A tryptophan set in a loop is the most distinctive residue of this site on a MarR family transcriptional regulator from Hirschia. Its broad aromatic ring shares the surface with a tyrosine and many polar and charged side chains, and the binder, a 74-residue minibinder, meets them with two helices. Every structure and every effect on binding described here is a computer prediction, not a measurement.

Target sequence: MDAKFDQNVLPWIGRIERQFSILMKEALAPLDLTYPEFRLVGVLWGEEEGHPQKYLAARLGLDASAVSVTLKSLEKNKIVERVRDQNDARIVRVKCAPKAYEMTQVLSAHSEQEMSATSGFSDTEKQQLLQLLTRVSQNLSQKTGLL

Starting binder: SDEKKVKYLRELSKELKDAIEIVNARVGSISDEKKKKIKELMRIIADKIEKFDGDEEKVKEIRKDIKELIDLAQ

Backbone model:
Amino acid sequence: MDAKFDQNVLPWIGRIERQFSILMKEALAPLDLTYPEFRLVGVLWGEEEGHPQKYLAARLGLDASAVSVTLKSLEKNKIVERVRDQNDARIVRVKCAPKAYEMTQVLSAHSEQEMSATSGFSDTEKQQLLQLLTRVSQNLSQKTGLL
Amino acid sequence: SDEKKVKYLRELSKELKDAIEIVNARVGSISDEKKKKIKELMRIIADKIEKFDGDEEKVKEIRKDIKELIDLAQ
């Protein structure tokens, strides 16, 4: 591995996300979806009542404008829909539209890539990695005010 | 009708996702041989969900496959 990557954590995180995006390119192309759009759908997957847009922003670590652009694209492709909360009409929730469930194999394929990415890891090693990544995210969240 | 079909699609898709999360949480404990079986079963289940046409006997079949997926991760 190139020496310029050995001591810096954040370039590794970006590299890994791009590698997942490349691995998923063929599966996502028929859906006309980018990898970030696909990841947003994953947060909504199977959620009967959906989630408010602010929840999606916090969960994905994105600002409001980035989430809004992503949702507009997904709505145009009929992958998500907006609905009023049943108990408070002031709340608008985003949920998967029926067309989203045409991508169940794509979700399964992504899960296979996650399994491959940690091939040979013990459960302890995976747990440790998740804990360290969470700490990195928490440190950044103190600066951004997100999540 | 179509509403009932969509409701089952949502339920089965979440059940598959939850099962996959169980598998992923235990990946270090699963033999390479079982991982191959798990990956194949995941593909089969996903295909059945995508082709699901509202037949309730197929719901039972898919749920049985999802249970088998979880059992393989033990």

At the start, binder helix 1 runs from the target's P98, Y101 and W45 to its D123 and K126, while helix 2 lies along the target helix bearing T104, Q105 and E112. Each variant makes one swap in the working design, the best binder so far, and is compared with it.

## D47G in helix 2

The binder's D47 only grazes target Q105. Swapping it for glycine is predicted to leave binding about the same, and the working design stands. G47 is just as marginal a neighbour, so the aspartate probably contributes little.

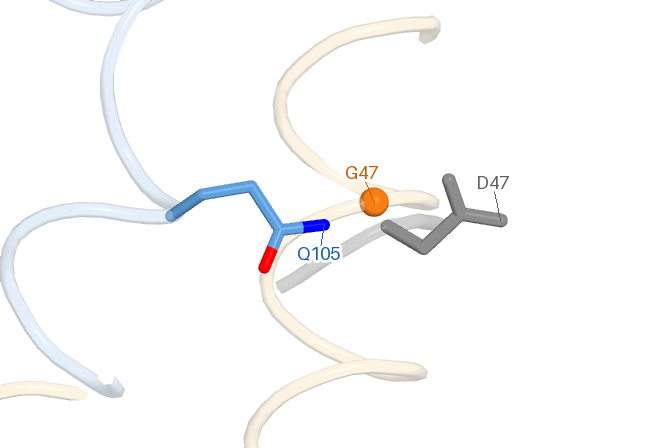
D47G beside target Q105, with the old side chain in gray, the new one in orange and target residues in blue. In every panel, a dashed line is a polar contact in that particular model; only those that persist from model to model count as bonds in the text.

## E50Q in helix 2

Binder E50 rests against target E102, T104 and Q105, hydrogen bonding to the backbone of the last two. No real change in binding is predicted for E50Q, which is set aside. The glutamine contacts only Q105, where it makes a hydrogen bond, suggesting that a neutral polar group of similar size can stand in for the acid.

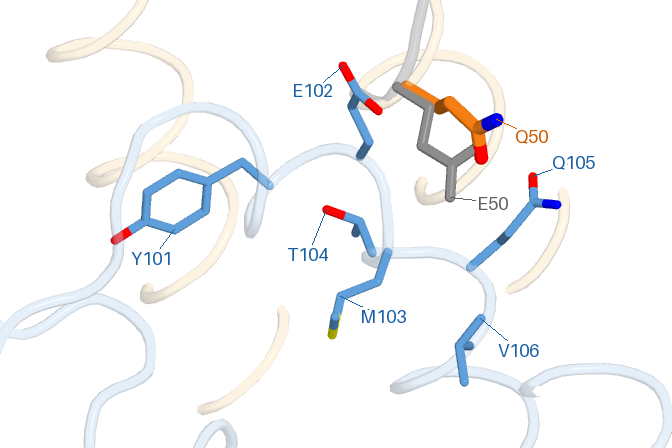
E50Q with target residues Y101 to V106.

## R43K in helix 2

R43K shortens a basic binder side chain that forms a salt bridge with target E112. Predicted binding holds steady, and arginine stays. The lysine trades the bridge for a hydrogen bond involving backbone atoms with target Q105, and binder K39 leaves target M115. The bridge thus seems replaceable.

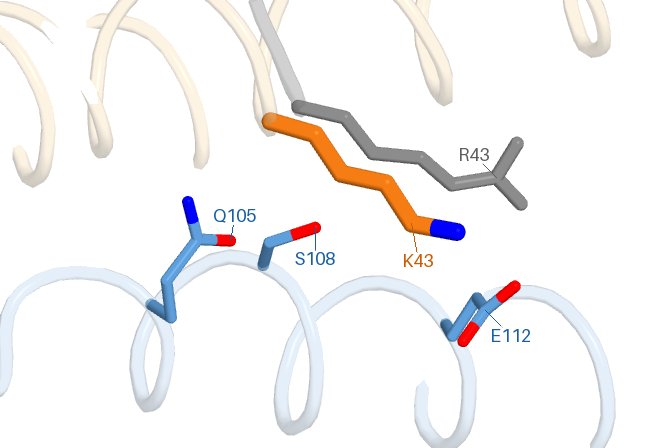
R43K with target Q105, S108 and E112.

## S13K in helix 1

The binder's small S13 sits against the target's aromatic pair, W45 and Y101. Lysine here is predicted to impair binding severely and is discarded. No reliable bound arrangement emerges, so its contacts cannot be read, but a long, charged chain plausibly has no room beside the rings.

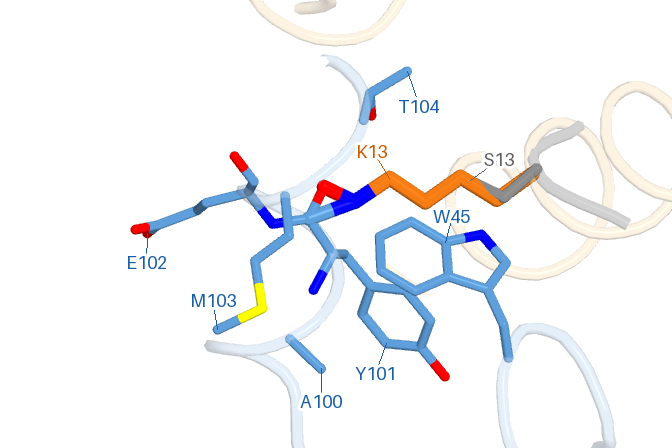
S13K with target W45 and A100 to T104.

## A46I in helix 2

A46I enlarges a binder residue lying against target T104 and Q105. The swap is predicted to diminish binding, so alanine remains. Isoleucine also reaches target S108, but binder L9, R43 and I49 lose their contacts with target Y101, E112 and T104, respectively. The branched side chain may wedge the helices away from their seat.

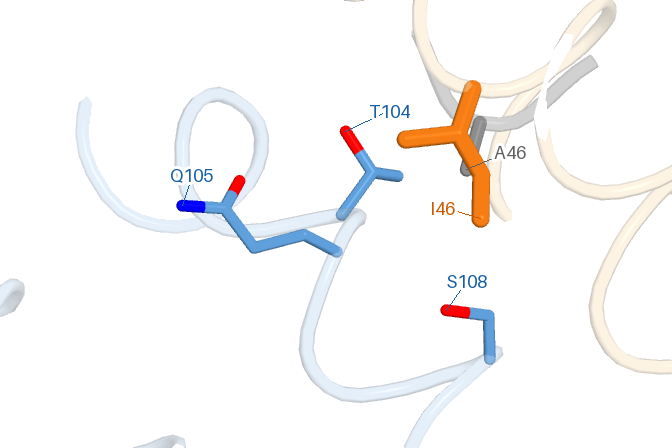
A46I with target T104, Q105 and S108.

## L16H in helix 1

Binder L16 makes only glancing contact with target T104. L16H is predicted to improve binding and enters the working design. The histidine itself merely brushes target S108. Elsewhere, binder R10 gains a salt bridge to target E81 and a hydrogen bond to the target's C96 backbone, and binder M42 gains a hydrogen bond with target S108, while binder K17 and K39 each lose a contact. The benefit may come indirectly, from a shift in how the binder sits.

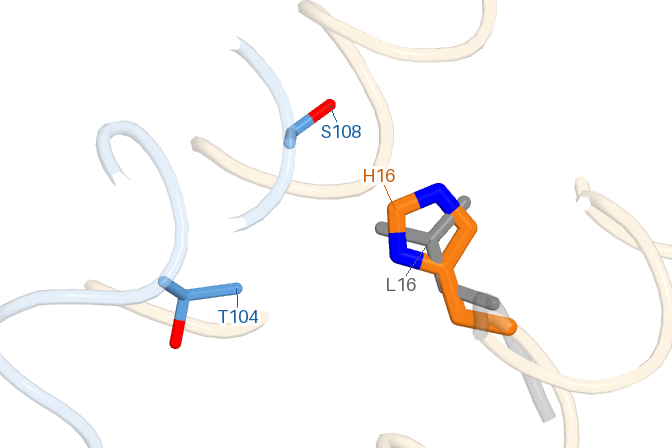
L16H with target T104 and S108.

## E50R in helix 2

In the working design, binder E50 touches target E102 and hydrogen bonds to target Q105. Reversing its charge with E50R is predicted to diminish binding sharply, and the variant is dropped. Arginine keeps a bond to Q105, much as the tolerated glutamine did, so local contacts do not explain the difference. Binder R10 loses its links to target E81 and C96, hinting that the added length or positive charge disturbs the wider fit.

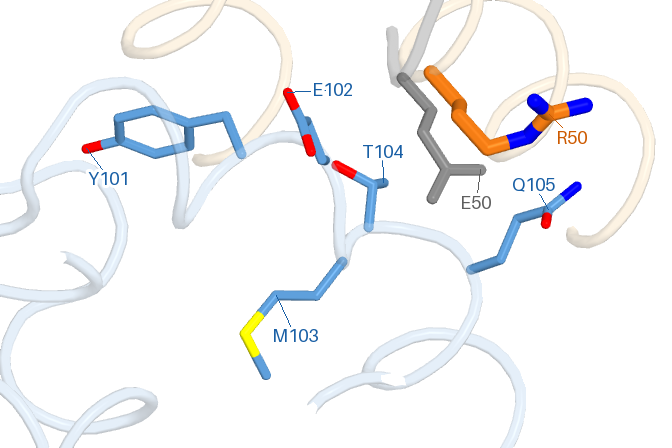
E50R with target residues Y101 to Q105.

## S13A in helix 1

S13A removes the hydroxyl from the binder serine that lies against target W45 and Y101. This variant is predicted to boost binding and becomes the working design, now carrying H16 and A13. Alanine touches both rings, and binder K17 regains contact with W45, though binder M42 loses its bond with target S108. A methyl group probably suits the aromatic surface better than a hydroxyl, and alanine also favors a helix.

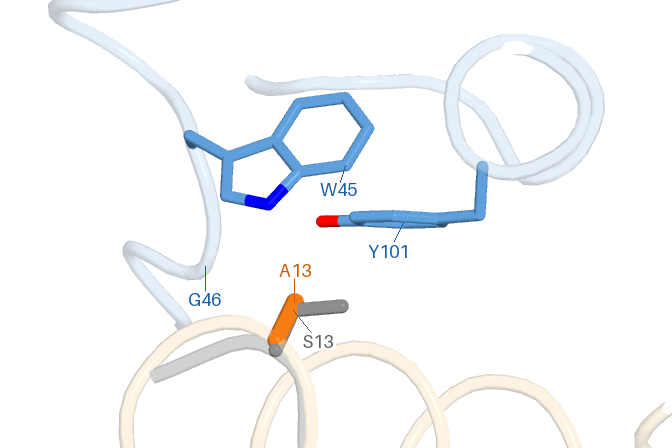
S13A with target W45, G46 and Y101.

## A13V in helix 1

A13V adds two methyl groups to the binder side chain facing target W45 and Y101. The swap is predicted to impair binding heavily and is not kept. Valine still meets both rings, but binder R10 parts from target K95 and binder E50 loses a hydrogen bond to target Q105. Being nonpolar is apparently not enough, since even this much bulk may displace the helix.

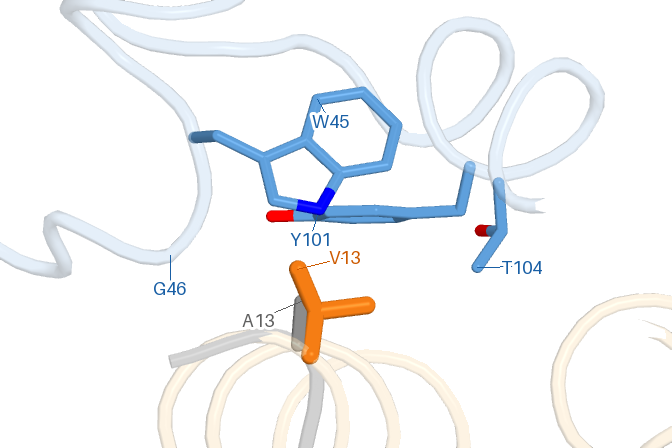
A13V with target W45, G46, Y101 and T104.

## K14M in helix 1

Binder K14 lies over target G46 and forms a salt bridge with target E47. K14M, which keeps a long chain but removes the charge, is predicted to diminish binding greatly, so lysine stays. Methionine touches both residues without the bridge, and binder R10 loses its hold on target E81, K95 and C96. This acidic loop seems to need a positive partner.

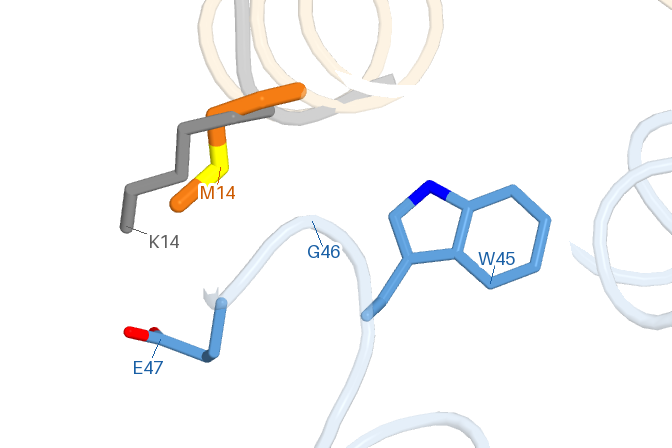
K14M with target W45, G46 and E47.

## E50R alongside A13

With A13 in place, binder E50 contacts target E102, T104 and Q105 and hydrogen bonds to the last two. Here E50R is predicted to impair binding severely, and glutamate is retained. Arginine contacts only Q105, and binder R10 again loses its bonds to target E81 and C96. The same pattern in two backgrounds suggests that arginine itself fits poorly.

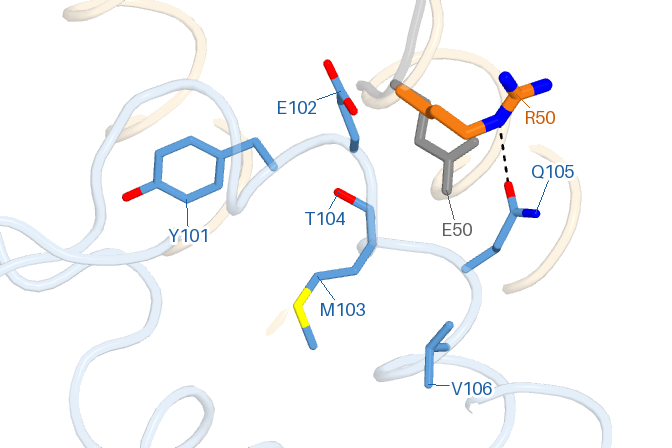
E50R in the A13 background, with target residues Y101 to V106.

## N24D in helix 1

Binder N24 shares a hydrogen bond involving backbone atoms with target K126. N24D makes no appreciable difference to predicted binding and is not adopted. Aspartate keeps that bond, adds a salt bridge to K126 and touches target M115. The cost of stripping water from two charges may cancel what their pairing gains.

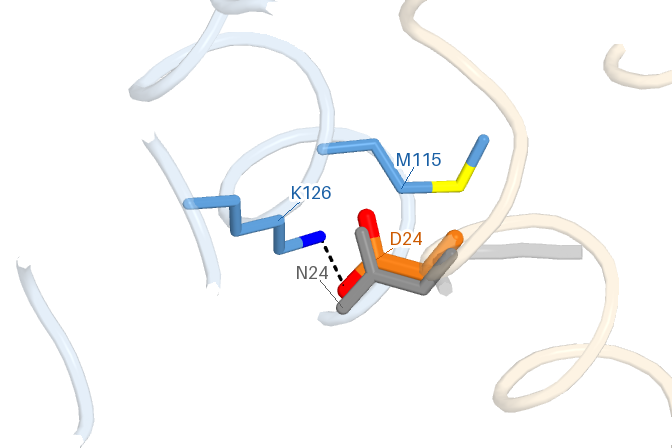
N24D with target M115 and K126.

## G28S in helix 1

G28S adds a side chain where the binder's backbone hydrogen bonds to target D123. Binding is predicted to stay much as it is, so glycine remains. Serine touches target S122 and bonds to both the backbone and side chain of D123, while binder E50 loses a bond to target Q105. The new bonds may simply replace bonds to water.

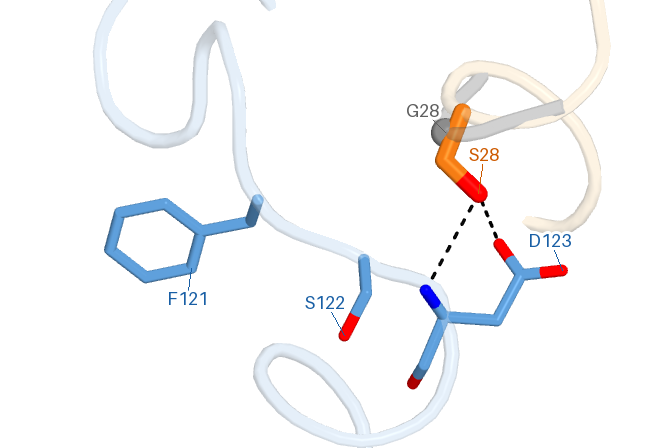
G28S with target F121, S122 and D123.

## R10L in helix 1

Binder R10 lies against target E48, Y101 and the like-charged K95, pairs with target E81 and hydrogen bonds to the target's C96 backbone. Leucine in its place is predicted to impair binding and is rejected. It touches target G46, E48 and Y101 but can make neither polar link. Those links evidently outweigh any repulsion from K95.

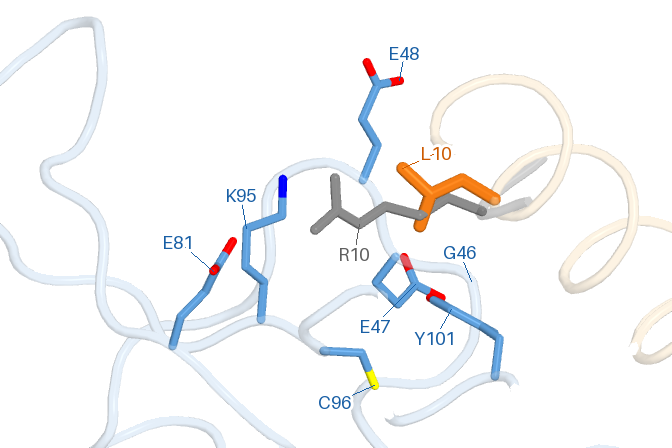
R10L with target G46, E47, E48, E81, K95, C96 and Y101.

## V27Q in helix 1

Binder V27 scarcely reaches target M115 and D123. V27Q is predicted to improve binding, and Q27 joins H16 and A13 in the working design. Glutamine rests on M115 and hydrogen bonds to its backbone, as well as to target T118 and K126. Its extra reach and its amide, which both donates and accepts hydrogen bonds, likely let it engage groups that valine cannot.

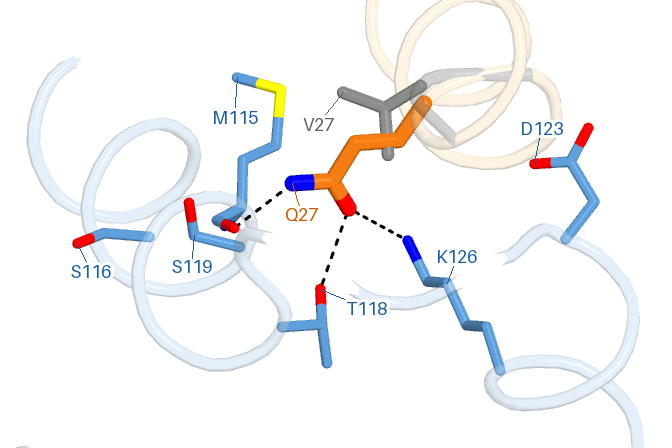
V27Q with target M115, S116, T118, S119, D123 and K126.

## A13S in helix 1

A13S returns the hydroxyl to the binder position against target W45 and Y101. The reversal is predicted to diminish binding, and alanine is kept. Serine meets the same rings, but binder K17 loses W45 and binder E50 stops packing against target T104. This mirrors S13A and supports a preference for a small, nonpolar group.

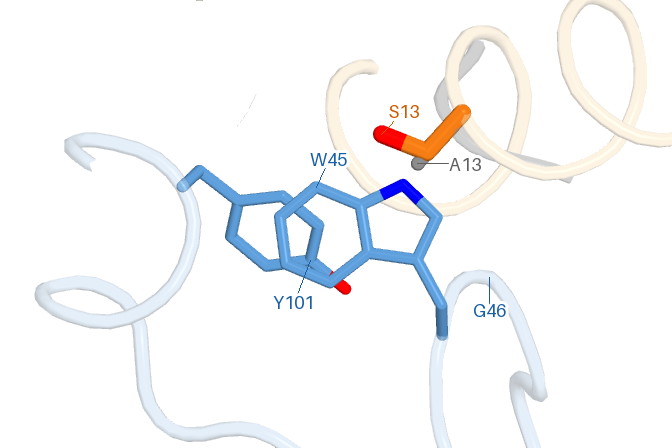
A13S with target W45, G46 and Y101.

## A13M in helix 1

A13M puts a long, flexible, nonpolar chain where binder A13 meets target W45 and Y101. It is predicted to impair binding drastically and goes no further. Methionine extends to target T104, but binder K14 loses its bridge to target E47 and binder R10 leaves target K95. As with valine and lysine, crowding is the likely cause.

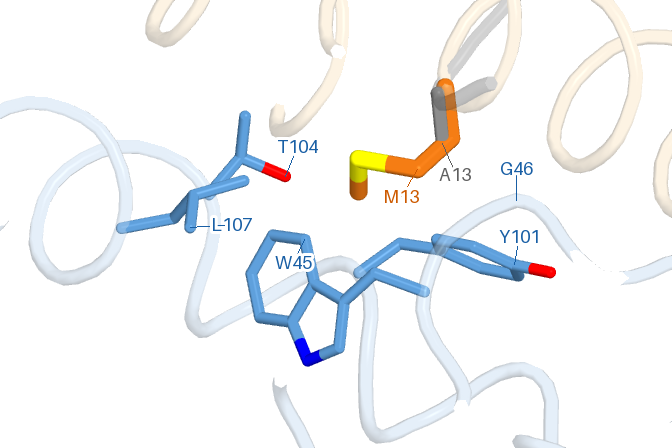
A13M with target W45, G46, Y101, T104 and L107.

## D47G alongside Q27

Binder D47 still only skims target Q105 in the working design. D47G is predicted to have essentially no effect on binding, so aspartate stays. Glycine remains at the margin, and new contacts from binder I20 and R43 to target S111 and E112 bring no evident gain. The position appears peripheral in both backgrounds.

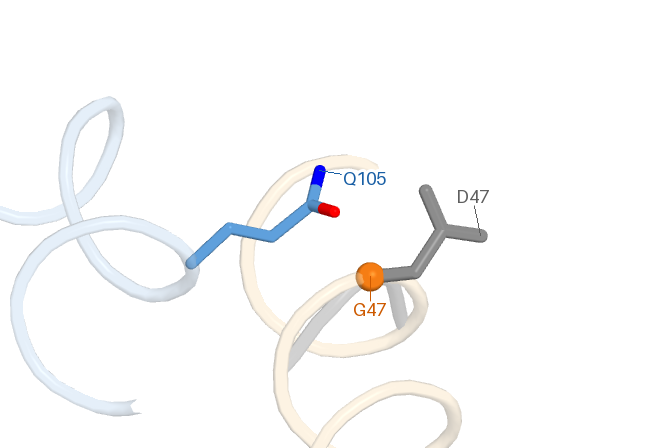
D47G in the Q27 background, beside target Q105.

## Q27K in helix 1

Binder Q27 hydrogen bonds to target T118, K126 and the backbone of M115. Swapping it for lysine is predicted to diminish binding, and glutamine is retained. K27 touches only target D123, and binder S29 loses its bond to that residue. Lysine cannot accept hydrogen bonds and may be repelled by K126, which could explain why the network dissolves.

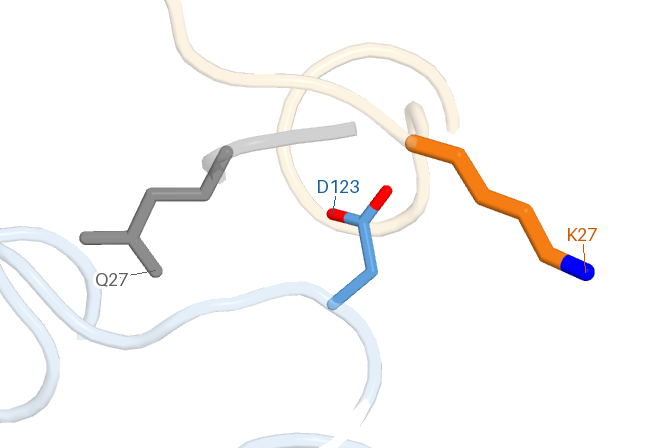
Q27K with target D123, the old binder laid onto the new pose.

The best design overall carries L16H, S13A and V27Q. It is predicted to bind far better than the starting binder, and its interface is modelled with confidence.

Final binder: SDEKKVKYLRELAKEHKDAIEIVNARQGSISDEKKKKIKELMRIIADKIEKFDGDEEKVKEIRKDIKELIDLAQ

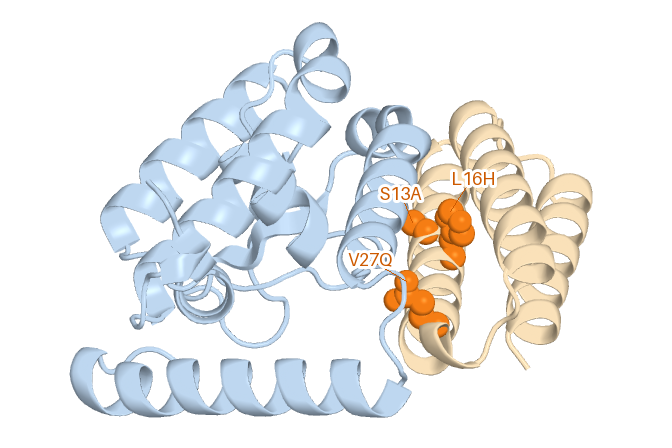
The final complex, with the target in pale blue, the binder in pale orange and the side chains that differ from the start as orange spheres.

The predictions favor a close fit at the target's W45 and Y101, with alanine at binder position 13: serine does less well, and valine, methionine and lysine do far worse. Nearby, they favor positive side chains, binder R10 for target E81 and the C96 backbone and binder K14 for target E47, over nonpolar replacements. Histidine is preferred to leucine at binder position 16, perhaps indirectly. At binder position 27, glutamine suits the target's M115, T118 and K126 better than valine or lysine.

Along the target's T104 and Q105, the predictions favor a small residue at binder position 46 and glutamate or glutamine at position 50, with isoleucine at the former and arginine at the latter best avoided. Binder positions 24, 28, 43 and 47 tolerate the swaps tried, but even an added salt bridge or hydrogen bond there brings no predicted gain.